# Shaping a minibinder against ribosome-binding factor A

A surface that mixes small hydroxyl groups with exposed hydrophobic side chains poses a chemical problem: a binder must cover the greasy parts without leaving buried polar groups short of hydrogen bonds. The site on ribosome-binding factor A from Elusimicrobiota was such a surface, formed from helices, strands and loops. Variants of a 69-residue minibinder with two helices were compared there, each against the running best. All structures and binding effects were computed, not measured.

Target sequence: MIDRIKRLEALFLEEISTIISKMISTGSFKGFVTITGVRISKDLRTAQVRYSVFGSVEDRITTQEKLSILRSEIGAMLRHRLHLKRIPSFTFVYDDTPEKASKVETIFSVIEKEKNADK

Starting binder sequence: QPKLSRRTARRWLREIAKYKKKLRKAAKKAGGEDAALARLMIRELSMQYRELKKNLKKAIANGDPEEDQ

Predicted starting complex, target first:
């Protein structure tokens, strides 16, 4: 059912966020990574995990490579935590929505202005 | 062996607090989906803060280095 896929997407978001938070806390990433969404295909074969990075362009590039390298390990941890035999094949996709957020003020615009002022 | 020094961990705790404050301001000014996104990001940063604080307490107890190695 469609509701089952939505619930699975929410569960994946929560569990992947937990995994990433633990990896950040041990120094695996140089920037702060947030998971902003998970989309799972109707046939449950594939998923997109959307993420954003607080930091420089260099932090973004480094994070993208680290996620690619760690994808298999994150998948294994996810299967173990959820007691699943199989999970969708997933990829990490950079999410620029916080940078392009709506007409009032962009979320990153507020953050970046104050970060630069602190220099 | 921890990959983060105690000094770096303390700096990151301060940075997370600053980002959360800015995101709260953005959430108040934004509506709808933008506010929901900001609140999601705040929840994730709070989780990262708790894990980092936990690891800092362990690093202090273990006598881990003050500087990165």
């Amino acid at each position: 059912m469609i509701d089952r896929i939505k619930r699975l997407e929410a569960l994946f978001l929560e569990e992947i966020s937990t995994i990433i938070s633990k990896m950040i806390s041990t120094g695996s990433f140089k920037g702060f990574v947030t998971i902003t969404g998970v989309r799972i295909s109707k046939d449950l074969r594939t998923a997109q995990v959307r993420y954003s990075v607080f930091g420089s362009v260099e932090d973004r590039i480094t994070t993208q490579e680290k996620l690619s390298i760690l994808r298999s390990e994150i998948g294994a941890m996810l299967r173990h935590r959820l007691h699943l035999k199989r999970i969708p094949s997933f990829t990490f996709v950079y999410d620029d929505t916080p940078e392009k957020a709506s007409k009032v003020e962009t979320i990153f615009s507020v953050i970046e202005k104050e970060k630069n002022a602190d220099k | 062996q921890p990959k983060l020094s105690r000094r770096t961990a303390r700096r990151w705790l301060r940075e997370i607090a600053k980002y959360k404050k800015k995101l709260r301001k953005a959430a108040k000014k934004a509506g709808g989906e933008d506010a929901a996104l900001a609140r999601l990001m705040i929840r994730e940063l709070s989780m990262q803060y708790r894990e980092l604080k936990k690891n800092l307490k362990k690093a202090i107890a273990n006598g881990d280095p003050e500087e990165d190695q």

Every replacement was made in the binder, and the starting design was the first running best.

## Round 1: L4->P

After L4->P, the binder showed a large predicted loss in affinity. L4, in the N-terminal loop, had rested against target G27, whereas the proline variant could not be placed reliably on the target. That small contact did not readily explain so large a loss, and leucine stayed.

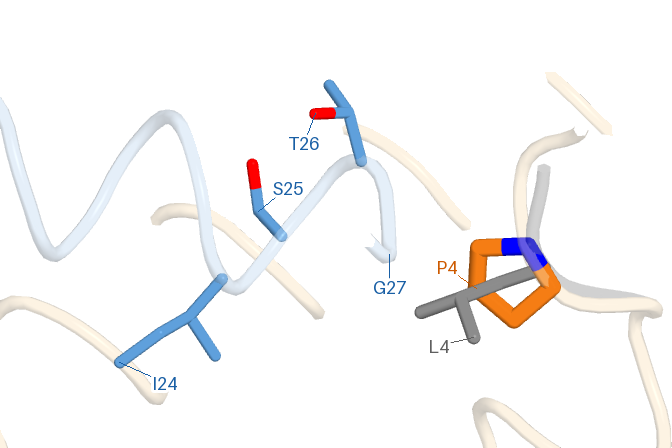
L4->P laid onto the earlier design's pose, with the old side chain gray, the new one orange and target I24, S25, T26 and G27 blue. Dashes in these pictures mark polar contacts in a single prediction; the description keeps to bonds found in a majority of the models.

## Round 2: E51->A

Once E51->A was made, binding was expected to decrease sharply. In helix 2, E51 had lain against target S21 and K22; with alanine, no convincing complex emerged. A methyl group was probably too short to cover those residues, and glutamate was retained.

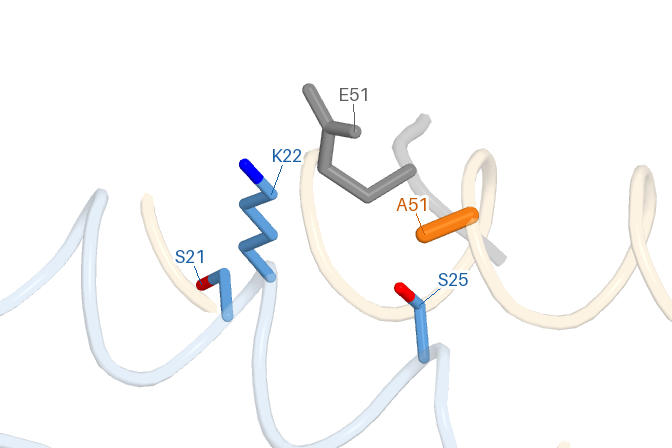
E51->A beside target S21, K22 and S25.

## Round 3: E51->G

The predicted effect of E51->G on affinity was strongly detrimental. Glycine removed the side chain that had met target S21 and K22, and the binding mode became uncertain. Glycine also destabilizes helices, but helix-friendly alanine had fared badly too, suggesting that the missing side chain mattered. The starting design remained the running best.

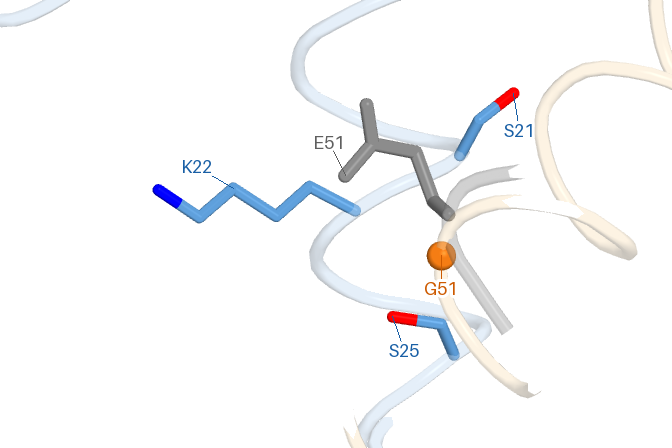
E51->G beside target S21, K22 and S25.

## Round 4: A9->Y

With A9->Y, the modelled association improved greatly. A9, in helix 1, had made no consistent contact, but tyrosine formed a hydrogen bond to the backbone of target S25. Its long, hydroxyl-tipped side chain apparently crossed a gap that alanine could not. This variant became the running best.

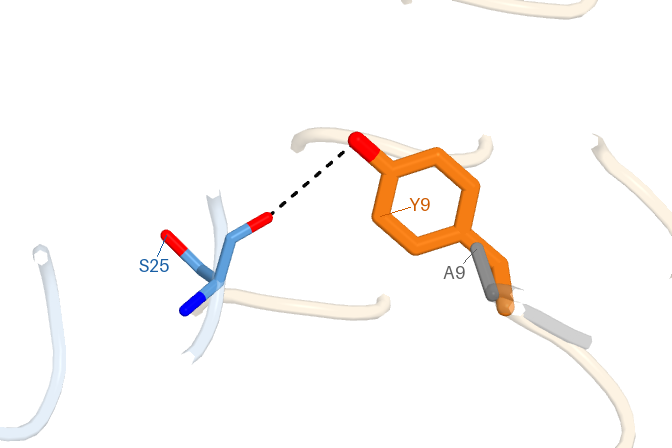
A9->Y with target S25.

## Round 5: M41->Y

For the M41->Y variant, computed affinity declined steeply. In helix 2, M41 had nestled among target T34, F54 and P98, and tyrosine left no dependable bound arrangement. Flexible methionine may have fitted a space that a rigid ring could not, and it was kept.

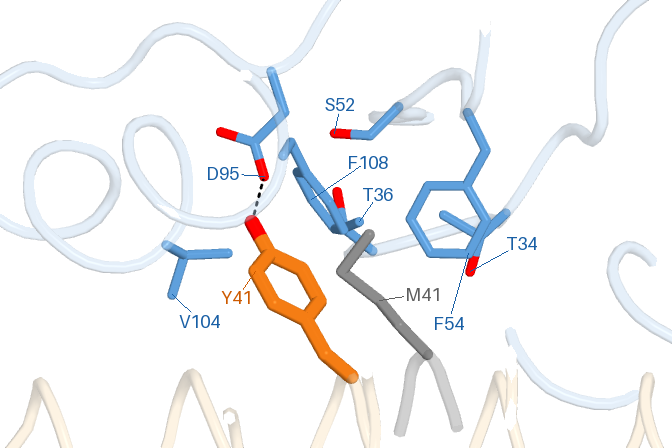
M41->Y among target residues including T34, T36, F54 and F108.

## Round 6: E44->L

E44->L made predicted binding much weaker. From helix 2, E44 had touched target S17, T34 and I35, hydrogen bonding to S17 and the I35 backbone. The variant had no well-defined placement, plausibly because leucine cannot satisfy those polar groups. The running best was unchanged.

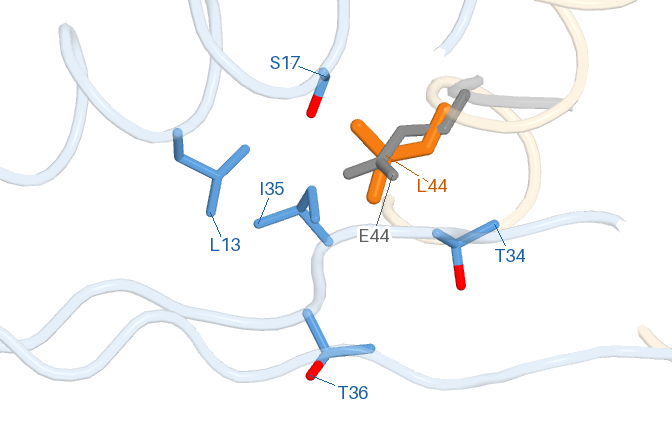
E44->L laid onto the earlier design's pose, with target L13, S17, T34, I35 and T36.

## Round 7: L4->P

After L4->P, now in the design carrying Y9, predicted affinity roughly matched the running best. Proline met target T26 where leucine had met G27, and binder W12 lost contact with target I24. The contrast with round 1 suggested that Y9 helped the interface tolerate this loop replacement, so an outcome can depend on its background. Proline was not adopted.

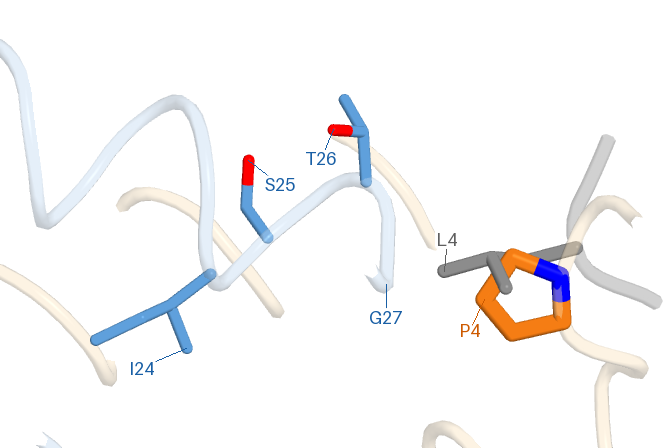
L4->P near target I24, S25, T26 and G27.

## Round 8: L45->V

Once L45->V was introduced, binding was expected to fall far below the running best. L45, in helix 2, had pressed against target T34 and F54; the valine variant gave no trustworthy complex. Although also hydrophobic, valine is shorter and less suited to helices, and either property could have contributed. Leucine stayed.

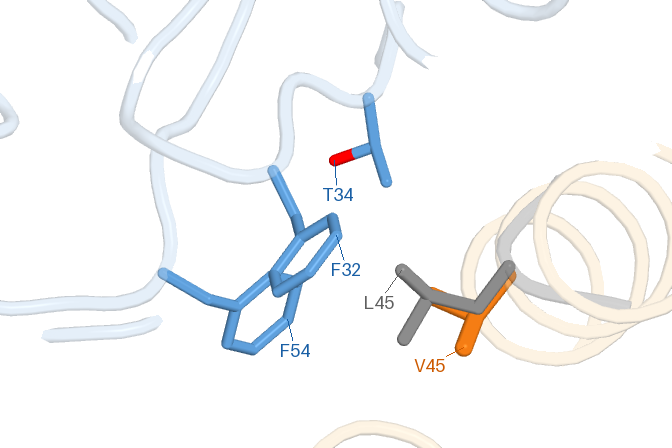
L45->V laid onto the earlier design's pose, with target F32, T34 and F54.

## Round 9: Q1->P

Essentially no effect on affinity was expected from Q1->P. The terminal glutamine had only grazed target S28, and proline found no lasting partner. Elsewhere, binder D34 gained contact with target K103, while binder L37 lost target T97. The terminus appeared to contribute little, and the replacement was not carried forward.

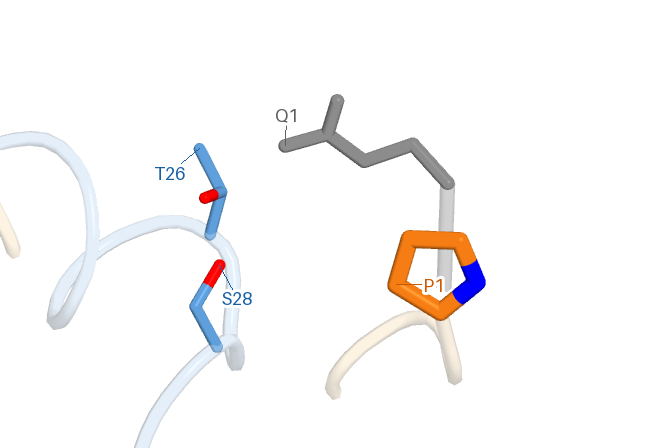
Q1->P near target T26 and S28.

## Round 10: L40->H

With L40->H, the modelled association deteriorated. In helix 2, L40 had covered target L13 and T36, whereas histidine hydrogen bonded to the target I35 backbone. Binder L37 also lost its packing with target T36 and T97, as did binder E44 with target S17. The new hydrogen bond apparently did not repay the lost packing, and leucine was retained.

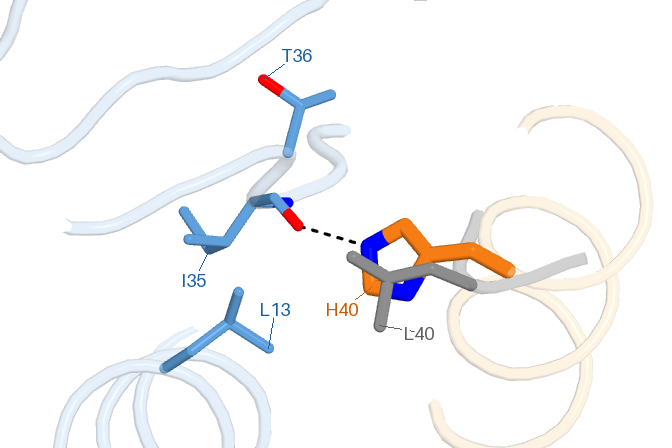
L40->H beside target L13, I35 and T36.

## Round 11: N55->K

For the N55->K variant, predicted affinity dropped sharply. N55, in helix 2, had hydrogen bonded to both the backbone and side chain of target S25. With lysine, the binder's position became uncertain. A compact amide can both donate and accept hydrogen bonds, a role that the longer, donor-only lysine probably could not fill. Asparagine stayed.

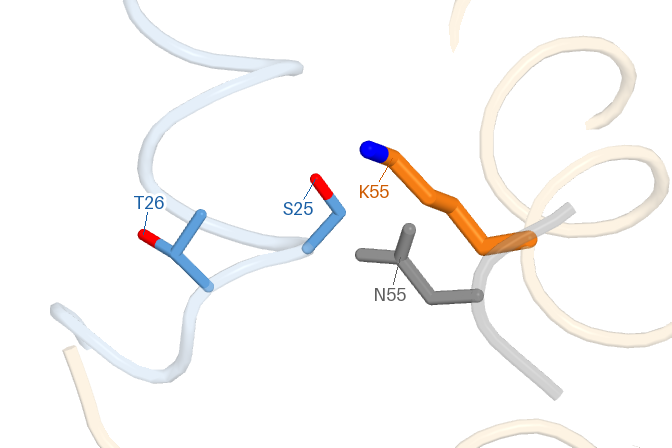
N55->K beside target S25 and T26.

## Round 12: E51->S

E51->S made computed binding weaker. In the running best, E51 lay against target S21 and formed a salt bridge with target K22; serine merely brushed target S21 and S25. As with alanine and glycine, a short, uncharged residue seemed unable to do glutamate's work, and E51 was kept. The milder loss could not be credited to serine alone, because Y9 was now present.

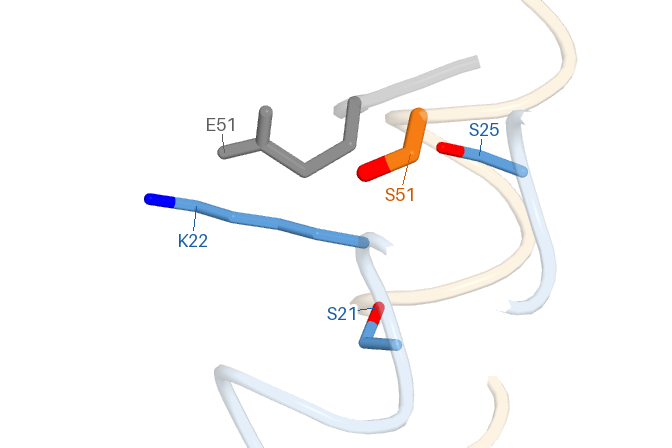
E51->S beside target S21, K22 and S25.

## Round 13: L52->Y

After L52->Y, the binder showed a large loss in predicted affinity. L52, in helix 2, had leaned on target S25, and no reliable complex was found with tyrosine. The aromatic ring may have been too bulky there. The running best stood.

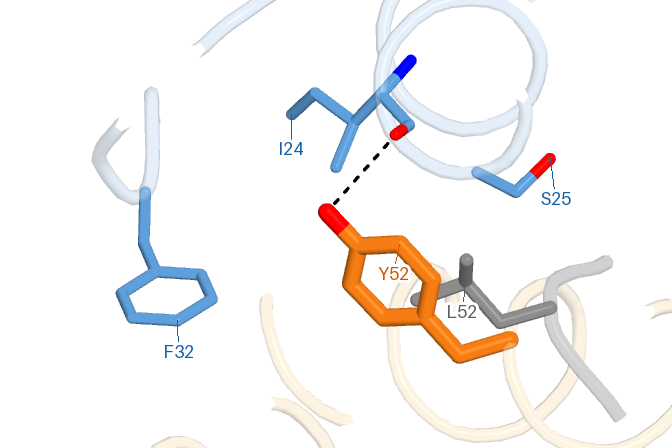
L52->Y near target I24, S25 and F32.

## Round 14: Q1->K

Once Q1->K was made, binding was expected to stay about level. Lysine gave up glutamine's faint touch on target S28 and made no persistent contact, again suggesting that the terminus mattered little. Glutamine remained.

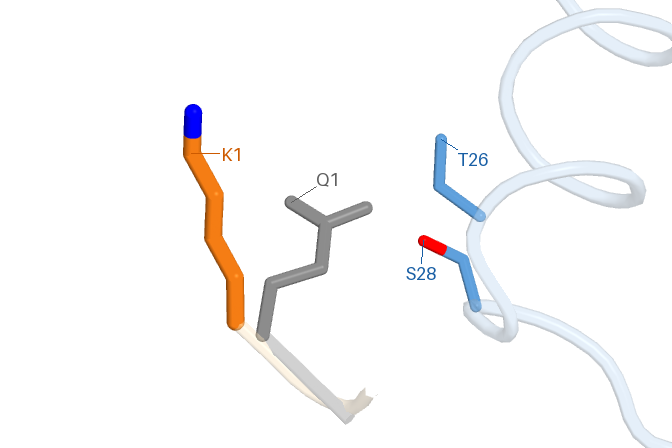
Q1->K near target T26 and S28.

## Round 15: A38->F

The predicted effect of A38->F on affinity was beneficial. A38, in helix 2, had no stable contact, but phenylalanine lay against P98, A101 and S102 of a target helix. The ring probably buried surface that alanine had left open. F38 joined Y9 in the running best.

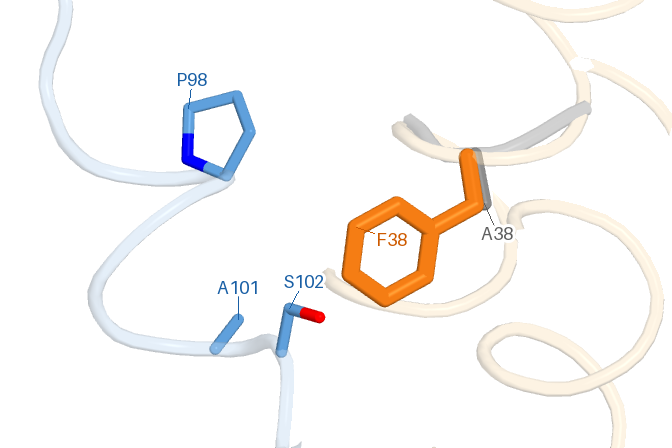
A38->F with target P98, A101 and S102.

## Round 16: L52->I

With L52->I, the modelled association improved, and the replacement was kept. Isoleucine contacted target S25 as leucine had. Meanwhile, binder L4 lost target G27, binder W12 lost target I24, and binder Y9 lost its hydrogen bond to the target S25 backbone. These contacts did not explain the gain, although isoleucine, unlike tyrosine, preserved leucine's size and aliphatic character.

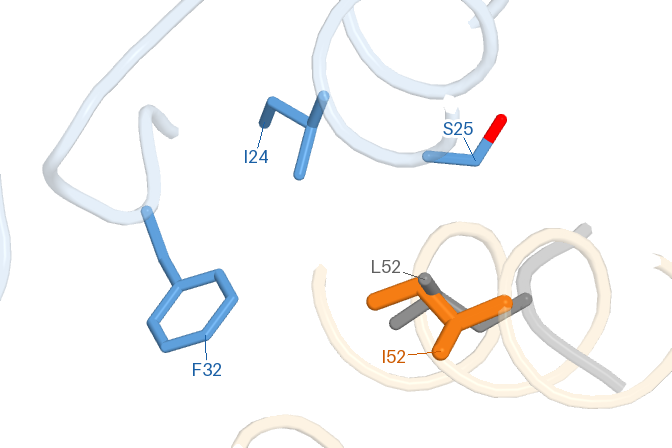
L52->I near target I24, S25 and F32.

## The design with A9->Y, A38->F and L52->I

The best design overall carried these three replacements and was predicted to bind far better than the start, with a confidently modelled interface.

Final binder sequence: QPKLSRRTYRRWLREIAKYKKKLRKAAKKAGGEDAALFRLMIRELSMQYREIKKNLKKAIANGDPEEDQ

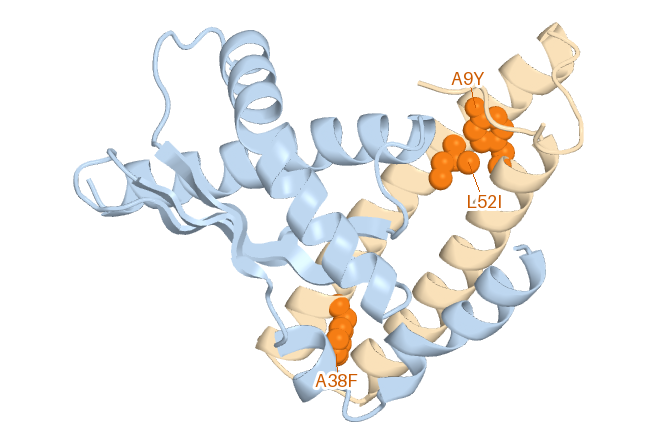
The whole final complex, with the target pale blue, the binder pale orange and the side chains from A9->Y, A38->F and L52->I as orange spheres.

## What this target wanted from a binder

The predictions favored an interface carried largely by helix 2, with hydrophobic side chains of particular shapes: leucine at 40 against target L13 and T36, flexible methionine at 41 and leucine at 45 against target T34 and F54, phenylalanine at 38 over target P98, and isoleucine at 52 beside target S25. They also favored matched polar groups: glutamate at 44 for target S17 and the I35 backbone, glutamate at 51 for target K22, and asparagine at 55 for target S25.

On helix 1, tyrosine was preferred to alanine at 9, although its hydrogen bond did not persist. Binder W12, I16 and Y19 covered target F32, and binder K18 paired with target E114, but these positions were never varied.

The predictions disfavored tyrosine at 41 or 52, shorter side chains at 45 or 51, histidine at 40, leucine at 44 and lysine at 55. Replacements in the N-terminal loop offered no predicted gain, and proline at 4 was tolerated only in the design carrying Y9.